Engineer: The target is an antitoxin Xre/MbcA/ParS toxin-binding domain-containing protein from Burkholderiaceae.

Target sequence: MPSIDHVGTHGLGAQEYDVELFDMLDPSEQRRLIKEGMAPEILERLARDVLCMSVLGLVKSLDLAPSTLQRRIKADKHDPNRRLSPAESDRVARVLIILKSAREFFGNRELAVEWMKRPLVQLNLDRPLDVLDTQPGYDRVKDILLRASEGVSA

Starting minibinder: LSANLSFSELKAKRAIQLLEEYVAQGGGGDDAPELLRKAARNMRHARKFFRQFLDELAREADDDDQ

A model of the two together, with the target as the first chain:
């Protein structure tokens, strides 16, 4: 019998924080999840399984504290401070939202991830992934994709 | 790297992936027409982004001559 921990927190939490699950939520549900705080394991999953990069690299790109993340992961699963803060969860959400838009644009998740890791002149040689720690950076990346989509729709 | 050049390259990669899938199934799969349609669309996108990149280079060359 699978462990209740496995089904309760990590099983549902990992699936509920997967790219596909977040993409299925409407904006009100996404806002609620961000305000409740995401499970800290989302960063390990996103880095290793989706973005194919080191967890430390993703944490640095999002301007998060590695020691705080490690503490949250090791904490008791019933500890109310275990979940990411709303601010931390919002940065993760921005990655998920941009990844969805890029995946739709390129038709392939691996190509979307490749694009998110490329330094662009339009971002002063920053990568799209590296500017999502702030709302202005997110807005700029979203605009780059939007204008590209409009440019090919004609 | 210019965004236009990056978009061009990645759209071209996508077109190639779709064609490789078509070839791998011998051109006979139920999805074969859709694979070719998507590949063609990605090729058109790649060409459009590449032309925009060439326009950027032309503007840079004109600015350097000024």
């Amino acid at each position: 019998m699978p462990s209740i921990d496995h089904v309760g927190t990590h099983g549902l939490g990992a699936q509920e924080y997967d790219v596909e699950l977040f993409d299925m939520l409407d904006p009100s549900e996404q806002r609620r999840l961000i305000k409740e705080g995401m499970a800290p394991e989302i960063l390990e999953r996103l880095a290793r399984d989706v973005l194919c990069m080191s967890v430390l690299g993703l944490v640095k790109s999002l301007d998060l504290a590695p020691s705080t993340l490690q503490r949250r992961i090791k904490a008791d699963k019933h500890d109310p401070n275990r979940r990411l803060s709303p601010a931390e969860s919002d940065r993760v959400a921005r990655v998920l939202i941009i990844l969805k838009s890029a995946r739709e644009f390129f038709g392939n998740r691996e190509l979307a991830v490749e694009w998110m890791k490329r330094p662009l002149v339009q971002l002063n040689l920053d990568r799209p992934l590296d500017v999502l720690d702030t709302q202005p950076g997110y807005d700029r990346v979203k605009d780059i994709l939007l204008r590209a989509s409009e440019g090919v729709s004609a | 790297l210019s965004a236009n050049l990056s978009f061009s390259e990645l759209k071209a990669k996508r077109a190639i992936q779709l064609l490789e899938e078509y070839v791998a199934q011998g051109g006979g799969g139920d999805d074969a027409p859709e694979l070719l349609r998507k590949a063609a669309r990605n090729m058109r996108h790649a060409r459009k982004f590449f032309r925009q990149f060439l326009d950027e280079l032309a503007r840079e060359a004109d600015d350097d001559d000024q």

All structures and outcomes here are predicted rather than measured, and real binding may differ.

What does K13E do in the binder's first helix?

Analyst: It gives a poorer predicted binder. K13 forms a salt bridge with the target's E114, despite lying near positively charged R118. Glutamate keeps the contact with target L111 but loses that bridge, which probably explains the drop. The starting sequence remains the working design.

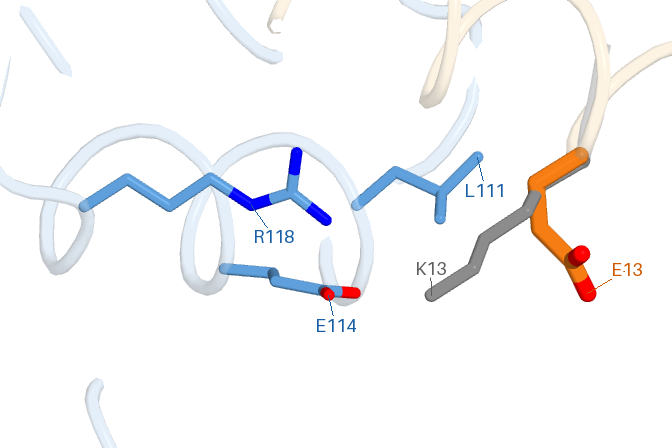
K13E beside target L111, E114 and R118, with the old side chain gray, the new one orange and target residues blue. Dashes in these pictures mark polar contacts in a single prediction; the text follows the consensus of the predictions, so the two can differ.

Engineer: And L10V, a turn earlier?

Analyst: That swap is expected to hurt. L10 nestles among the target's F106, E114, W115 and R118. Valine reaches only F106 and L111, so it seems too short to fill the same space.

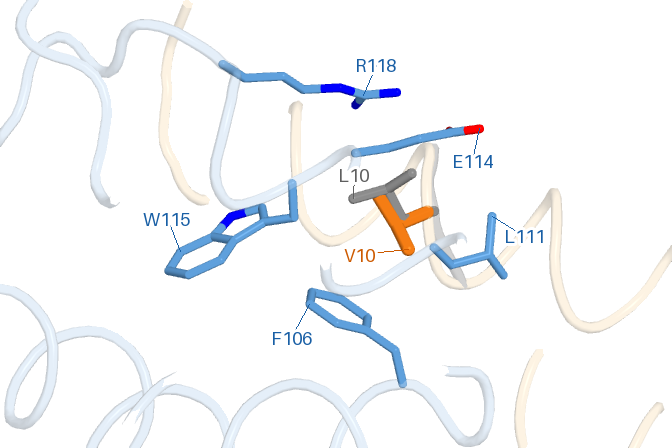
L10V among target F106, L111, E114, W115 and R118.

Engineer: What about A3Q, near the start of that helix?

Analyst: It is computed to be about neutral, so alanine stays. Glutamine preserves the contact and backbone hydrogen bond with target Q122 and also reaches I144, without a clear benefit.

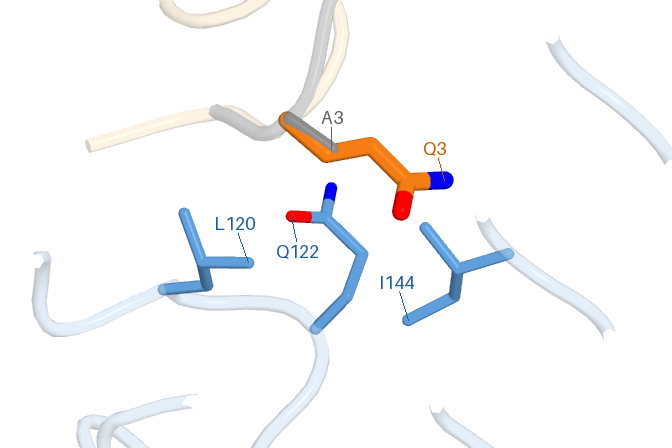
A3Q near target L120, Q122 and I144.

Engineer: How does L10M fare?

Analyst: It is far less likely to bind, by the model. The binder has no reliable placement, so there are no new contacts to interpret. Methionine is also hydrophobic, which suggests that leucine's branched shape matters against target F106 and W115.

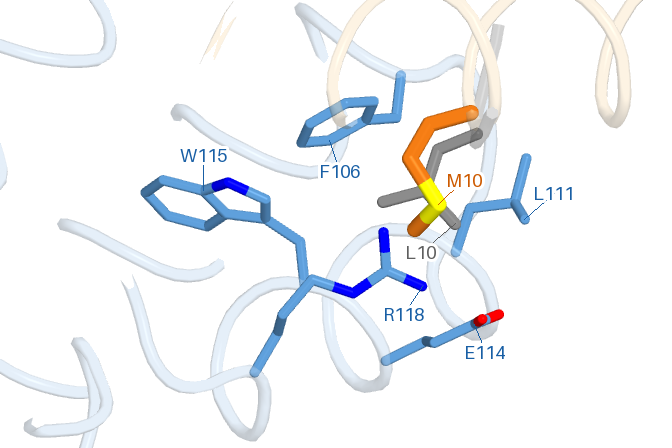
L10M with target F106, L111, E114, W115 and R118.

Engineer: Suppose L10A comes together with H45M in the second helix?

Analyst: The pair underperforms badly in silico. L10 originally sits against the target's aromatic patch and H45 against its V152, but this variant cannot be placed with confidence. Losing leucine's bulk is a plausible cause, though neither swap is isolated.

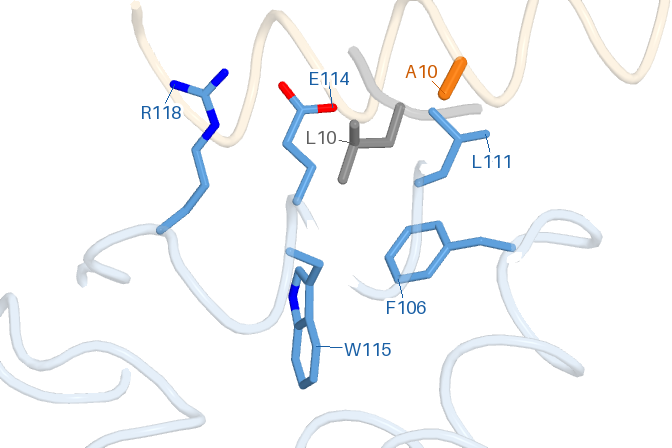
L10A amid target F106, L111, E114, W115 and R118.

Engineer: What happens with F49W, also in the second helix?

Analyst: It is computed to be unfavorable. F49 touches target F105, A148 and V152, whereas tryptophan loses F105. The larger ring may not settle as well here, and new hydrogen bonds elsewhere do not make up the difference.

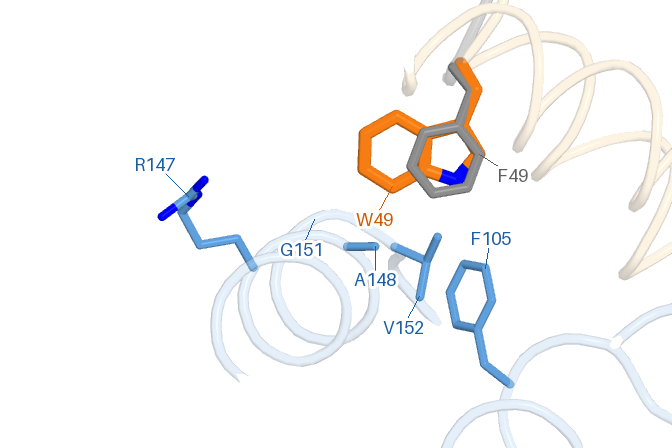
F49W near target F105, A148 and V152.

Engineer: Back in the first helix, S6E?

Analyst: The variant is a poorer predicted binder. Serine's hydrogen bond to target R118 becomes a salt bridge, and glutamate rests against R118 and L120. Those apparent gains do not explain the outcome.

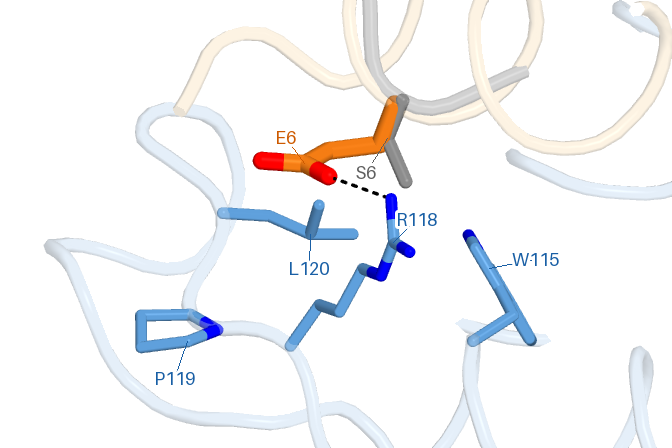
S6E beside target W115, R118, P119 and L120.

Engineer: And E9F, a turn further along?

Analyst: It performs about the same in silico and is not kept. E9 bridges to target R118 but sits near negatively charged E114, while phenylalanine only grazes them. Losing an attraction and a repulsion together may roughly cancel out.

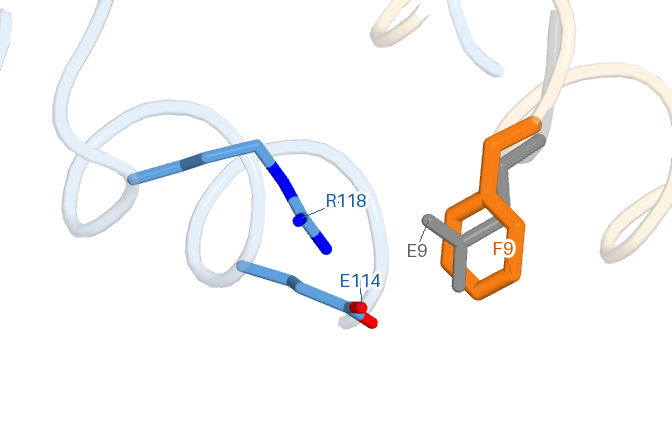
E9F with target E114 and R118.

Engineer: What does Q17Y do, later in that helix?

Analyst: It is expected to hurt. Q17 hardly reaches target N108 and L111, while tyrosine leans against L111. The added contact leaves the decline unexplained.

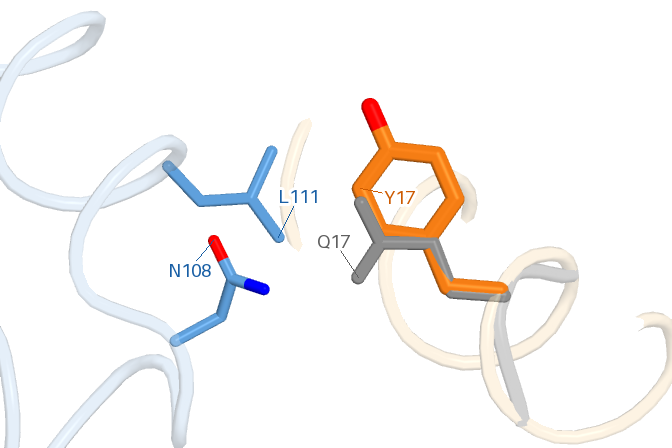
Q17Y near target N108 and L111.

Engineer: How about K48H in the second helix?

Analyst: This is a better predicted binder, and it becomes the working design. Histidine stays against target G151 and V152 but gives up lysine's hydrogen bond to the G151 backbone. Elsewhere, binder R14 shifts its packing from target N108 to G107, and binder Q17 hydrogen-bonds to N108. That bond also appears in variants that do not improve, so it is an incomplete explanation. A compact ring may suit this surface better than a long, charged chain.

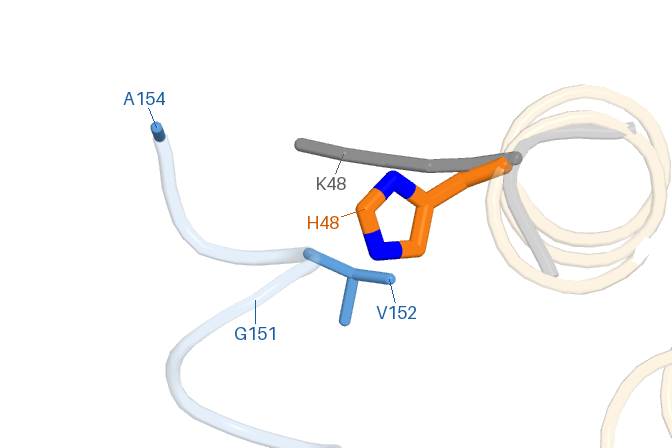
K48H beside target G151, V152 and A154.

Engineer: What comes of E60D, further down that helix?

Analyst: It is expected to make little difference. Neither acidic side chain has a lasting contact with the target, and the working design keeps E60.

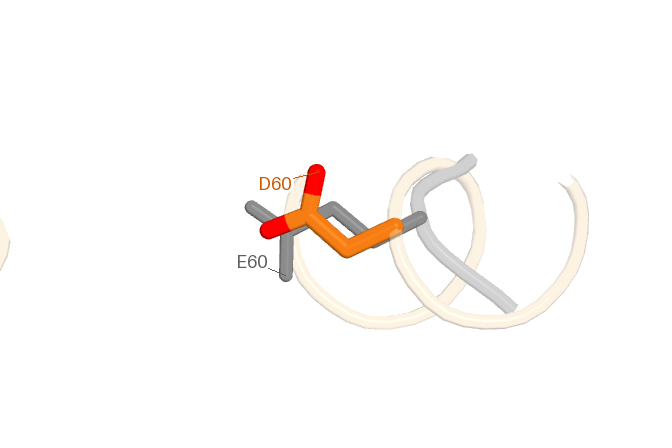
E60D, with no target residue close enough to draw.

Engineer: And L1M in the opening loop, together with E9D in the first helix?

Analyst: The pair outperforms the working design in silico, and both swaps are carried forward. M1 loses leucine's contact with target R118, retains the backbone-to-backbone hydrogen bond with V121 and adds another with P119. D9, like glutamate, bridges to target R118 while lying near E114. The extra backbone pairing or the shorter acid could be responsible, but their effects cannot be separated.

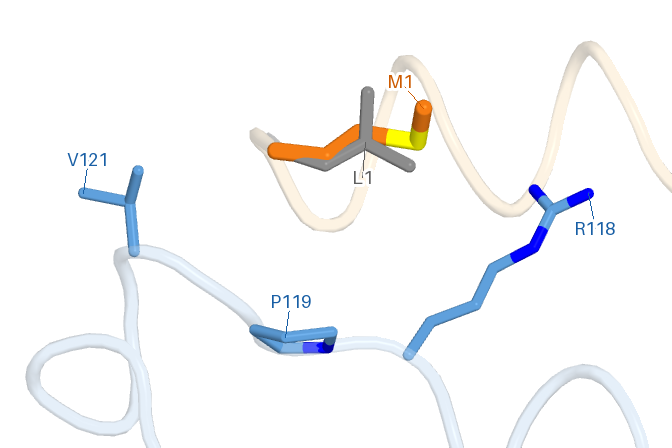
L1M alongside target R118, P119 and V121.

Engineer: What about L10M combined with its neighbor K11W?

Analyst: That is computed to be strongly unfavorable. In the working design, L10 fills the patch around target F106 and W115, while K11 lies against target F105 and hydrogen-bonds to its backbone. The variant yields no trustworthy arrangement. L10M is already very damaging alone in the earlier design, so this says little about tryptophan.

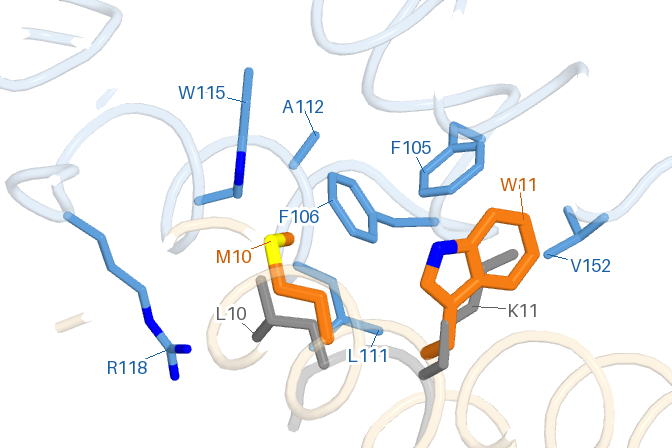
L10M and K11W laid onto the earlier design's pose, near target F105, F106, L111 and W115.

Engineer: How does H45Q do in the second helix?

Analyst: It is about as likely to bind, by the model, and H45 stays. Glutamine touches target V152 just as histidine does. Binder F7 loses target L145 and binder H48 loses target G151, at no evident cost.

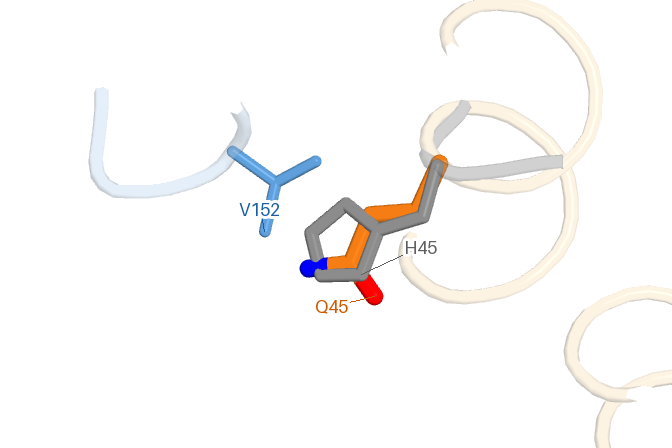
H45Q next to target V152.

Engineer: And A3I in the first helix?

Analyst: It is expected to help, and it joins the working design. Isoleucine keeps alanine's contact and backbone hydrogen bond with target Q122 while reaching L120 and I144. Glutamine also reaches I144 without benefit, so the gain may come from a nonpolar side chain spanning both hydrophobic residues. Meanwhile, binder M1 meets target R118, and binder S6 moves its hydrogen bond from target R118 to W115.

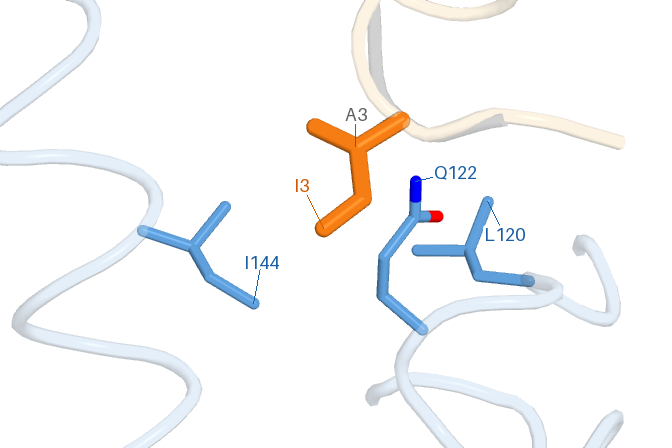
A3I among target L120, Q122 and I144.

Engineer: What does L10Y do in that same helix?

Analyst: It makes a far poorer predicted binder, so leucine stays. No dependable bound position emerges. Tyrosine may be too bulky or polar for leucine's place against target F106 and W115, consistent with a site that is selective about shape.

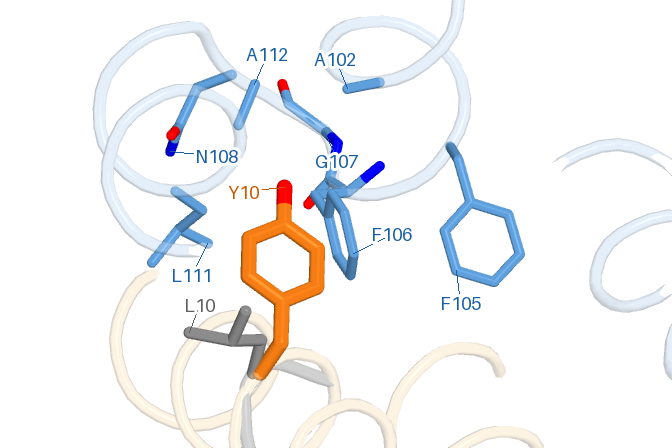
L10Y laid onto the earlier design's pose, near target F105, F106, N108 and L111.

Engineer: Which design comes out best overall?

Analyst: The one carrying L1M, A3I, E9D and K48H. It is a far better predicted binder than the start, with a confidently modelled interface.

Final sequence: MSINLSFSDLKAKRAIQLLEEYVAQGGGGDDAPELLRKAARNMRHARHFFRQFLDELAREADDDDQ

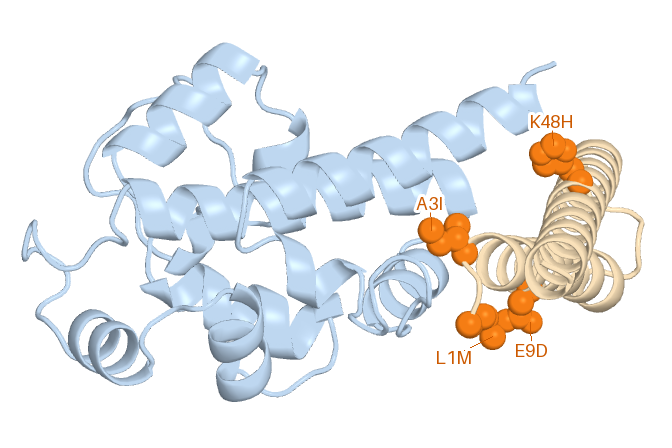
The final complex, with the target pale blue, the binder pale orange and side chains that differ from the start as orange spheres.

Engineer: What does this target want from a binder?

Analyst: The predictions favor a closely fitted hydrophobic center. Binder F7, which is never varied, lies among target F105, F106, W115, I144, L145 and A148. Beside it, position 10 favors leucine over valine, methionine or tyrosine. Position 49 favors phenylalanine over tryptophan, and position 3 favors a branched, nonpolar isoleucine reaching target L120 and I144.

Around that center, they favor a positive K13 facing target E114, a small polar S6 near target W115, and histidine at 48 against target V152. M1, whose backbone pairs with the target's P119 and V121, and D9, which bridges to its R118, are supported only together. Positions 45 and 60 tolerate glutamine and aspartate, respectively.

The predictions argue against replacing L10, putting glutamate at 6 or 13, or placing larger aromatic side chains at 17 or 49. They also caution against choosing a swap for an added contact alone, since even a new salt bridge can accompany poorer predicted binding.